Student: The target is the large ribosomal subunit protein uL29, from Bacteria, and the binder is a nanobody, each numbered sequentially.
Target sequence: MKWTEIKTKQVSELEHDLATAKARIVDLRFKAQSGALKHVHEIGSARKEISHLLTRIHQLRHTDGSSDISGKQE
Starting binder sequence: QVQLQESGGGLVQAGGSLRLSCAASGSIDDDVEMGWYRQAPGKQRELVAVILGGVTKYADSVKGRFTISRDNAKNTVYLQMDSLRPEDTAVYYCNALPFSPDPPDYWGQGTQVTVSS

Computed backbone of the complex, before any changes:
């Protein structure tokens, strides 16, 4: 999932995407061990996606918990 | 920084049970990928079980016999091993992978499990 797509989503959508990504990376772990993983970069890409989702979720929850976010969009 | 310490290994007869513990020195939560690996003499290290949030998955060789779990309040991950077989004999390692950019790959020193017939 691209960062541009992540930036447009609400927290509830991002939490759903996060759960899906967690299930995917767990599956990729076992595929890599068995030799069934055809695109070896998928694990690194999956981890990057989760990292971005967590970052955005934390941003939105921090912003939702504060009274002013206007200075954070530079 | 997370340091991992495995415990609970030992010698057990086939058909027996052991529970391995992996205590973390720092906070772990549902967003840290945790796993158990094992390495038998002369073999490559193999992934046994993974837990990430509410998701668990197991190697086919241990499905139905091993259960991974996590207690975030105690910063501990467990591997319950039932119906042990001699082929489960190995050093068992705990692994933690946080989702920070370029994260360090945290490993414990391992705990020996020996299953006699």
């Amino acid at each position: 999932m691209k960062w541009t797509e992540i930036k447009t989503k609400q927290v509830s959508e991002l939490e759903h995407d996060l759960a899906t990504a967690k299930a995917r990376i767990v599956d990729l772990r076992f595929k890599a061990q068995s030799g069934a993983l055809k695109h070896v970069h998928e694990i690194g890409s999956a981890r990057k996606e989760i990292s971005h989702l967590l970052t955005r979720i934390h941003q939105l929850r921090h912003t939702d918990g504060s009274s002013d976010i206007s200075g954070k969009q530079e | 920084q997370v340091q991992l310490q495995e415990s609970g290994g030992g010698l057990v007869q086939a058909g027996g049970s052991l529970r391995l513990s992996c205590a973390a020195s720092g906070s772990i939560d549902d967003d840290v990928e945790m796993g158990w690996y094992r390495q038998a003499p002369g073999k490559q290290r193999e992934l046994v079980a993974v837990i990430l949030g509410g998701v668990t998955k197991y190697a086919d060789s241990v499905k139905g016999r091993f259960t991974i779990s996590r207690d975030n309040a105690k910063n501990t991950v467990y591997l319950q091993m039932d119906s042990l077989r001699p082929e489960d004999t190995a050093v068992y390692y705990c692994n933690a992978l946080p989702f920070s950019p370029d994260p360090p790959d945290y490993w414990g020193q391992g705990t020996q499990v020996t299953v006699s017939s």
Everything said here about binding rests on computed structures and computed outcomes, not on measurements.

The first trial takes the starting design as the reference and makes D31A/L97F/F99W, one replacement in CDR1 and two in CDR3. I'd welcome your opinion on whether this pushes the affinity of the binder up or down.

Tutor: Down, by prediction, and plainly so; the reference stays. The binder's D31 had a salt bridge with the target's K22 and lay against L54, and A31 keeps neither. F97 moves from R47 to R29. W99 still touches R47 but gives up I25, I50, L54 and a backbone hydrogen bond to S51. Lost charge pairing at K22 probably contributes, though the three changes can't be separated.

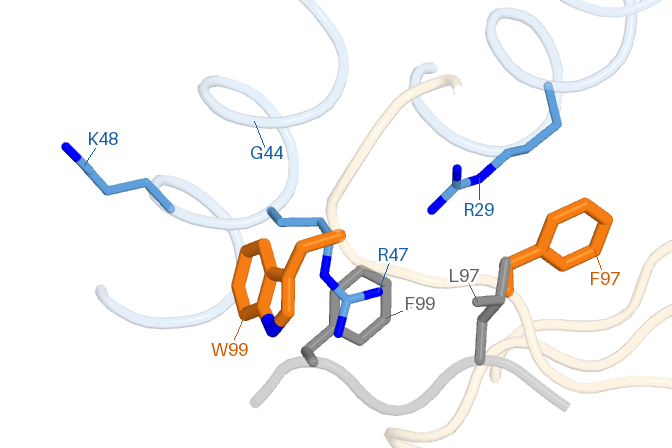
Binder replacements F99W and L97F near the target's R29, G44, R47 and K48, with old side chains gray, new ones orange and target residues blue. Here and below, any dashes link polar atoms that lie close in one sampled model; the text counts only contacts that most of the models share.

Student: Next is A59V/L97Q, in CDR2 and CDR3. Does it make this binder stickier to the target?

Tutor: Yes, stickier, according to the prediction, and it becomes the reference. L97 lay against the target's R47; Q97 instead forms hydrogen bonds with both R29 and R47. V59 changes little, just grazing F30 and Q33 where A59 grazed F30. A polar side chain plausibly suits two arginines better than leucine does, but the pair was tried together, so V59 may have a share.

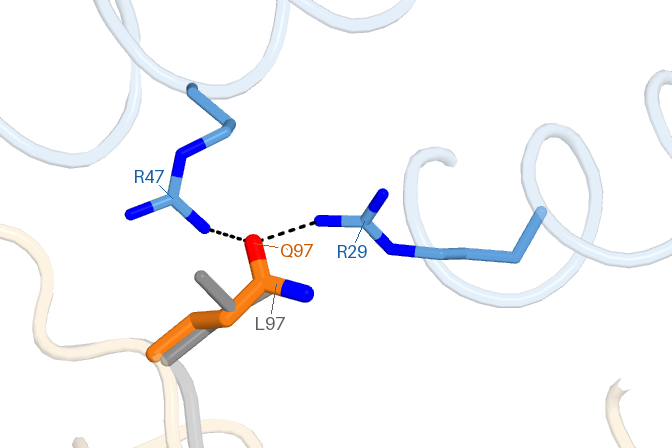
L97Q beside the target's R29 and R47.

Student: Now Q97I alone. If this variant were made, would it lose grip on the target?

Tutor: Yes, its grip would be expected to loosen, so Q97 stays in the reference. I97 has only glancing contact with the target's R29 and R47, where Q97 hydrogen-bonded to both. Elsewhere, F99 loses its backbone hydrogen bond to S51, while P103 comes to rest on R47. Since this is a single change, the loss belongs to it: isoleucine can't replace glutamine's hydrogen bonds.

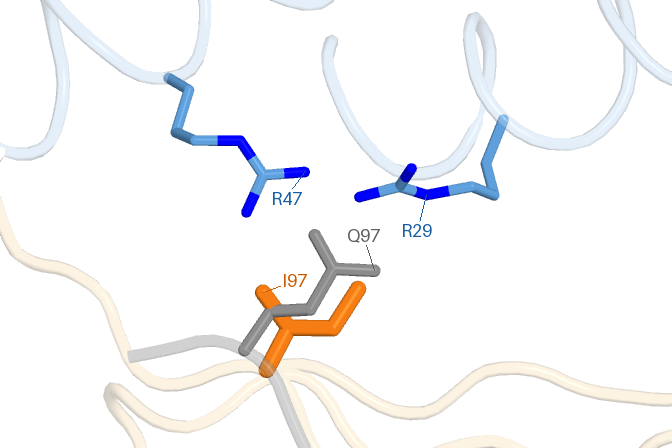
Q97I beside the target's R29 and R47.

Student: Then L52F, a single replacement in CDR2. Does it push the affinity up or down?

Tutor: Up, the prediction says, and F52 is carried forward. L52 touched the target's K22 and V26. F52 keeps both and adds I25 and I50, which outweighs the loss of P98's backbone hydrogen bond to R47. The likely reason is size: a larger nonpolar side chain covers more of this greasy patch. No other replacement shares the credit.

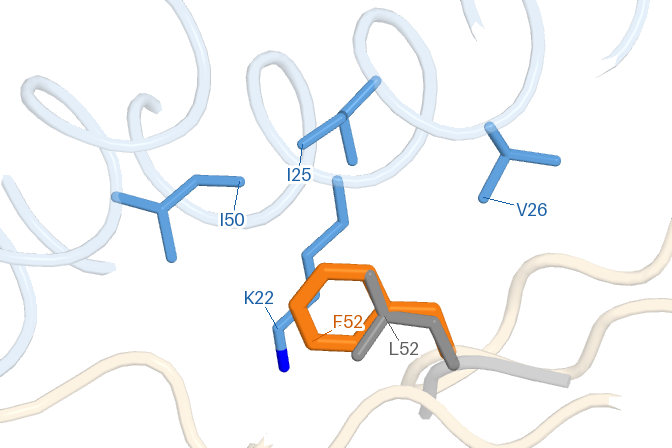
L52F among the target's K22, I25, V26 and I50.

Student: With F52 in the reference, consider F52L/K57D, both in CDR2. Is the result stickier?

Tutor: No, less sticky, as modelled, and neither is kept. L52 holds only K22, without I25, V26 or I50. K57 had a salt bridge with the target's D27 and lay along V26 and F30; D57 keeps only F30. Putting an acid near D27 replaces attraction with likely repulsion. New contacts, including a salt bridge from E33 to R47, don't make up for it. The trial doesn't divide the blame between the two.

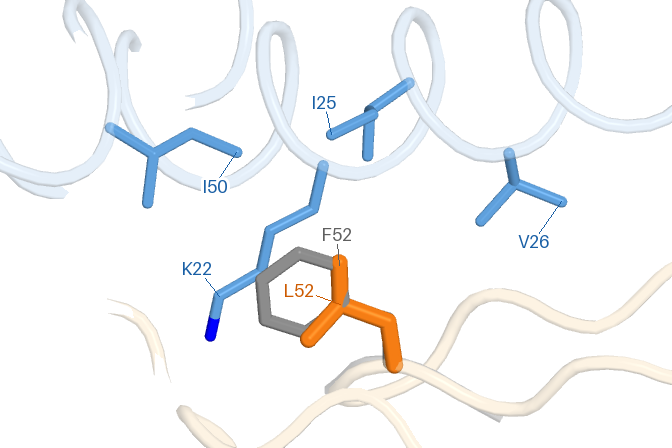
F52L among the target's K22, I25, V26 and I50.

Student: What about D30F/Y58M/S100Q, spread over all three loops? Would that variant lose its grip?

Tutor: Yes, a looser grip is predicted, and the reference is unchanged. D30's backbone hydrogen bond to the target's K22 disappears with F30. S100 sat against L54, but Q100 has no lasting contact. M58, like Y58, only grazes F30. F52 also loses V26. One possible reason is that a longer polar side chain fits poorly beside L54, but three changes at once leave that open.

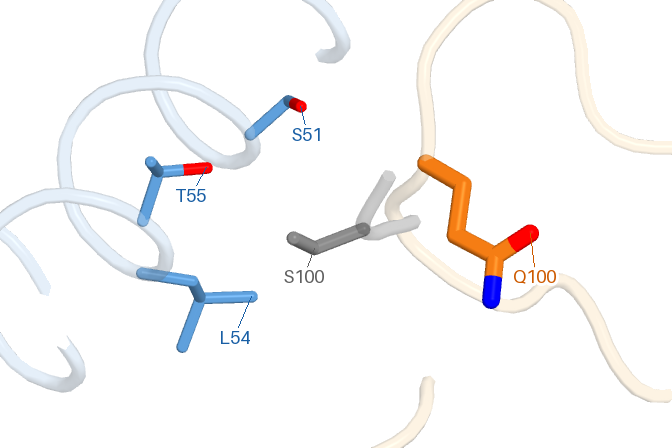
S100Q near the target's S51, L54 and T55.

Student: Try F52E/Y58F/S100L, two in CDR2 and one in CDR3. Up or down?

Tutor: Down, and by a wide margin in the predictions, so F52, Y58 and S100 remain. The model doesn't settle on a reliable arrangement, so no new contacts can be read. In the reference, F52 covers the target's K22, I25, V26 and I50. A charged glutamate is likely a poor match for the three nonpolar residues there, even with K22 nearby. How much F58 and L100 matter is unclear.

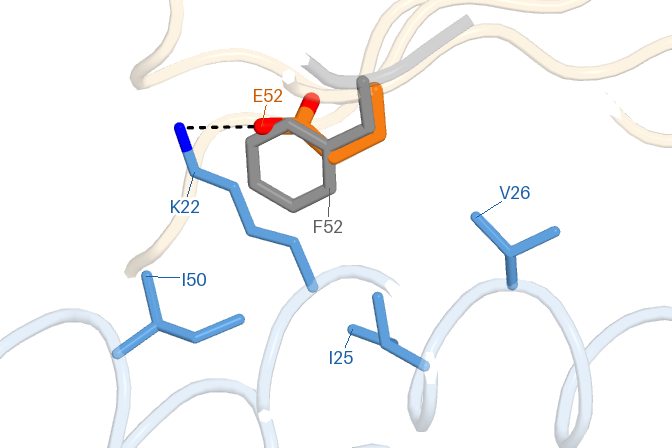
F52E among the target's K22, I25, V26 and I50.

Student: Next, D31N/F52I, in CDR1 and CDR2. Does this one stick better?

Tutor: No, far less sticky by prediction; the reference holds. N31 keeps contact with the target's L54 and a hydrogen bond to K22, but not the salt bridge, because asparagine is uncharged. I52 keeps K22 and loses I25, V26 and I50. P98 regains its backbone hydrogen bond to R47, without rescuing the design. Both positions lose something, so neither can be singled out.

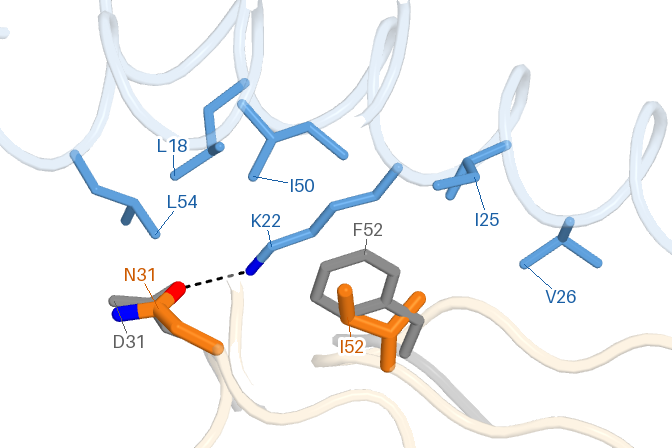
F52I and D31N near the target's L18, K22, I25, V26, I50 and L54.

Student: Then E33D/K57V, in CDR1 and CDR2. Would the grip loosen?

Tutor: Yes, it is predicted to loosen greatly, and both old residues stay. The variant has no trustworthy modelled pose, so only the lost starting point can be described: E33 pairs with the target's R29, and K57 pairs with D27 while resting on V26 and F30. Valine has no charge to offer D27, a plausible cost. D33 keeps its charge on a shorter side chain, and its effect can't be isolated.

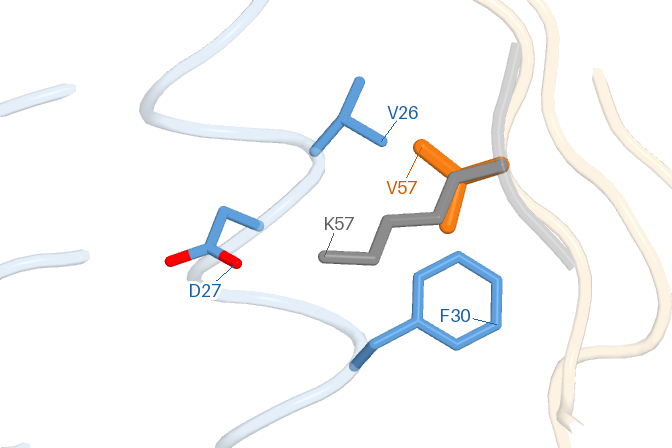
K57V near the target's V26, D27 and F30.

Student: Consider G53R/Y58F/S100L. Does it send the affinity up or down?

Tutor: Down, steeply, in the predictions; nothing is carried forward. Again the pose is too uncertain to read. In the reference, G53 just grazes the target's K22, Y58 grazes F30, and S100 rests on L54. An arginine at 53 would bring positive charge towards positive K22, which may hurt, but the other two replacements came along with it.

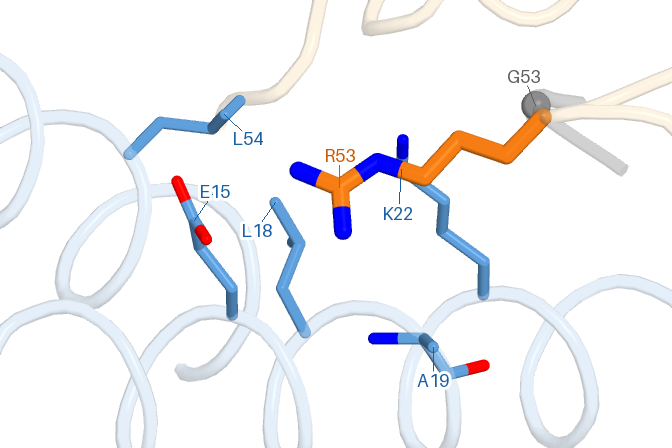
G53R near the target's E15, L18, A19, K22 and L54.

Student: Now D31F/E33R/V55F, two in CDR1 and one in CDR2. Is that stickier?

Tutor: No, much less sticky, as computed, and the reference survives. No dependable pose emerges. What is at stake is D31's salt bridge with the target's K22, E33's with R29, and V55's contact with A23 and V26. The first two replacements remove negative charge facing positive residues, a likely problem. Whether F55 is too bulky can't be told from this combination.

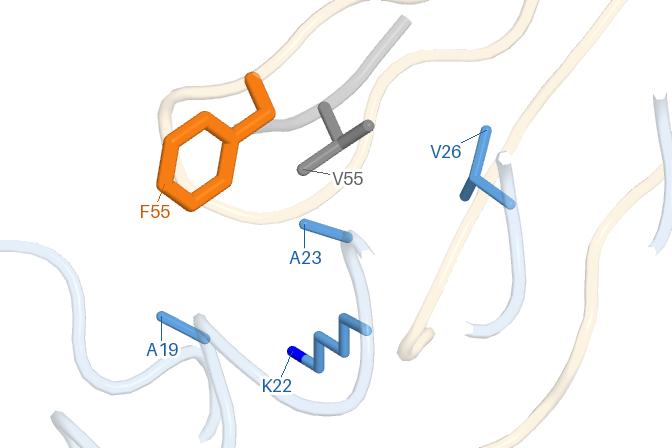
V55F near the target's A19, K22, A23 and V26.

Student: F52A/Y58F stays within CDR2. Would this variant lose grip?

Tutor: Yes, severely, by prediction, so F52 and Y58 stay. A52 only skims the target's K22 and V26 and misses I25 and I50; alanine is probably too small to fill the space. F58 grazes F30 just as Y58 did. D30 loses its backbone hydrogen bond to K22, and F99 shifts from R47 to K22. The contacts point towards position 52, without proving it.

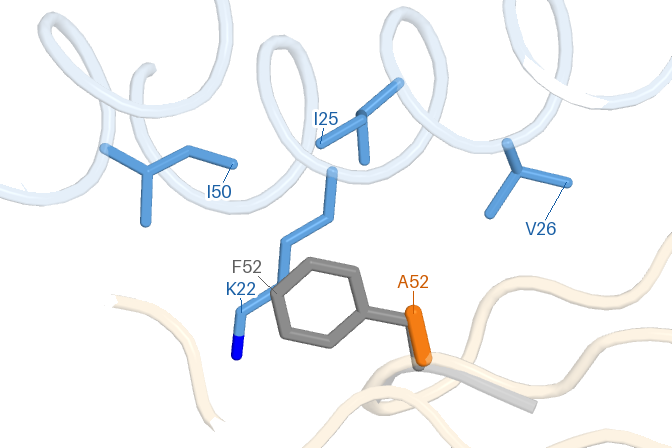
F52A among the target's K22, I25, V26 and I50.

Student: What of E33R/F99W, in CDR1 and CDR3? Up or down?

Tutor: Down, with a large predicted drop, and the reference stands. R33 places a positive charge close to the target's R29, where E33 had formed a salt bridge; that repulsion is the likeliest cause. W99 actually keeps I25, R47 and I50, adds L54, and hydrogen-bonds to R47's backbone. Its contacts don't explain the drop, though its own effect remains untested.

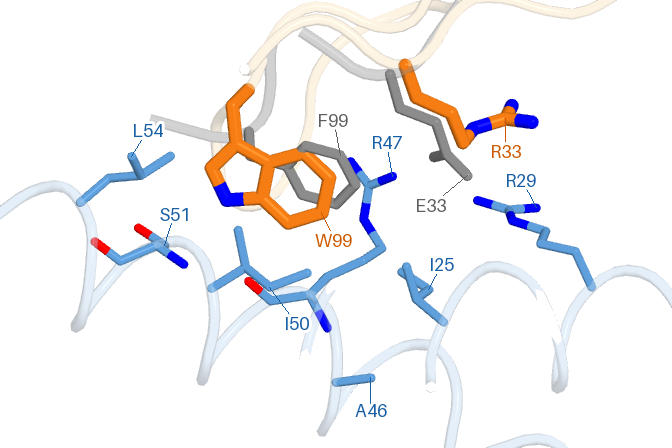
F99W and E33R near the target's I25, R29, A46, R47, I50, S51 and L54.

Student: And D31S/F52S, in CDR1 and CDR2: stickier or not?

Tutor: Not stickier; it is predicted to be far weaker, and both originals remain. S31 has no stable contact, losing the target's K22 and L54. S52 just skims K22 and V26. Q97 also loses its hydrogen bond to R29, and D30 its backbone bond to K22. Serine is small and uncharged, so it probably replaces neither the acid nor the aromatic ring.

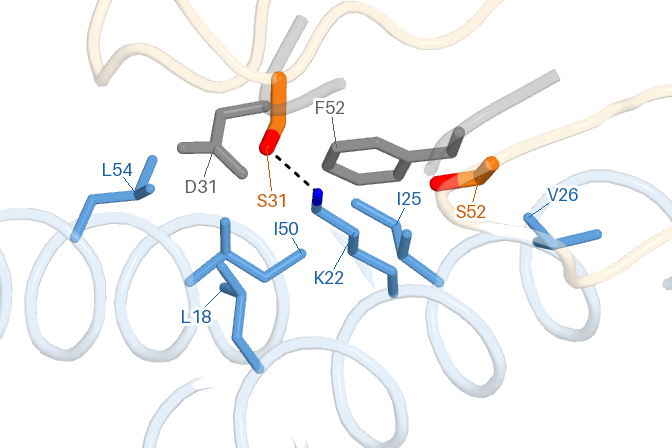
F52S and D31S near the target's L18, K22, I25, V26, I50 and L54.

Student: P98L/F99M changes two neighbours in CDR3. Does the grip loosen?

Tutor: No, the predicted grip stays about the same, so the reference isn't replaced. L98 makes a backbone hydrogen bond to the target's R47, where P98 only grazed L54. M99 loses I25 but keeps R47 and I50 and gains a backbone hydrogen bond to S51. These gains and losses may roughly cancel.

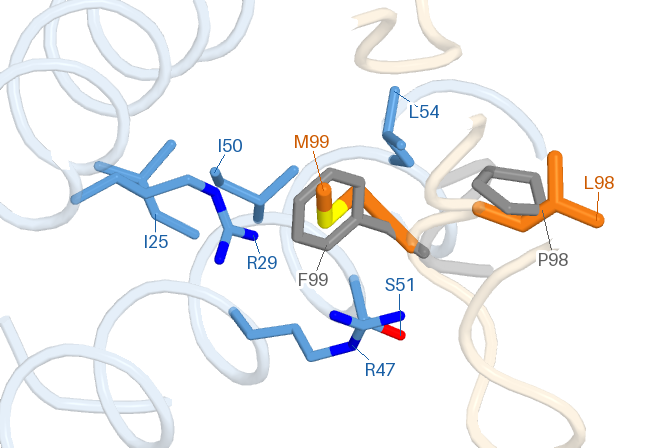
F99M and P98L near the target's I25, R29, R47, I50, S51 and L54.

Student: Next comes Q97I/F99Y/P103D, all in CDR3. I'd like your view on whether it raises or lowers the affinity.

Tutor: It raises it, by prediction, and this variant becomes the reference. Y99 keeps F99's contacts with the target's I25, R47 and I50 and adds a hydrogen bond to R29, plausibly through its added polar group. I97 again only grazes R29 and R47, and D103 has no steady contact where P103 grazed R47. Q97I lost when tried alone, so its companions seem to change the balance, but their shares are unknown.

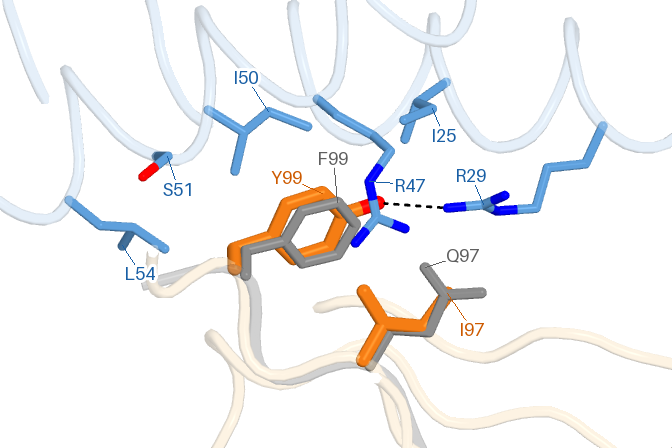
F99Y and Q97I near the target's I25, R29, R47, I50, S51 and L54.

Student: Which design is best overall?

Tutor: That last variant. It carries L52F, A59V, L97I, F99Y and P103D relative to the start, and is predicted to bind far better.
Final binder sequence: QVQLQESGGGLVQAGGSLRLSCAASGSIDDDVEMGWYRQAPGKQRELVAVIFGGVTKYVDSVKGRFTISRDNAKNTVYLQMDSLRPEDTAVYYCNAIPYSPDDPDYWGQGTQVTVSS

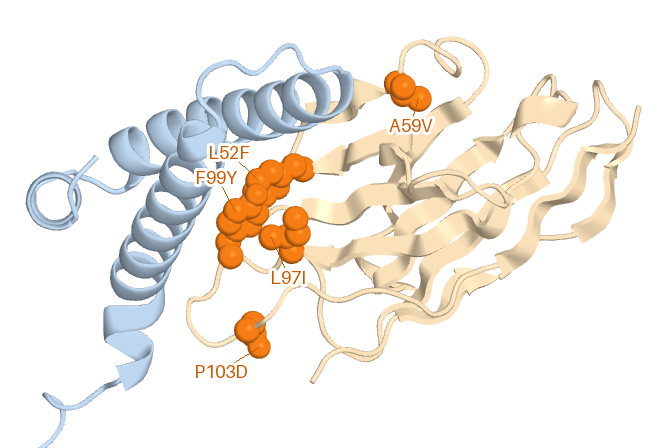
The whole final complex, with the target pale blue, the binder pale orange and the side chains that differ from the start shown as orange spheres.

Student: So what does this target want from a binder?

Tutor: The predictions favor matching a helical surface that mixes greasy residues with charged ones. At 52, use a large aromatic: phenylalanine beats leucine on its own, and every variant with a smaller or charged residue there does worse, though always with a partner change. Keep acids at 31 and 33, facing the target's K22 and R29, and lysine at 57, facing D27. All replacements there lose, but always in combinations.

At 99, a broad nonpolar side chain suits I25 and I50, and tyrosine can also reach R29. Tryptophan appears only in losing combinations, so it remains unjudged. Position 97 depends on its surroundings: glutamine beats isoleucine in one setting, yet isoleucine sits in the best design. L47, V50 and V55 also carry contacts; the first two were never varied, and V55 only once, in company.

Avoid positive charge near K22 or R29, acid near D27, and small or charged residues at 52. Be cautious about changing Y58 or S100, whose variants all lose, but never alone.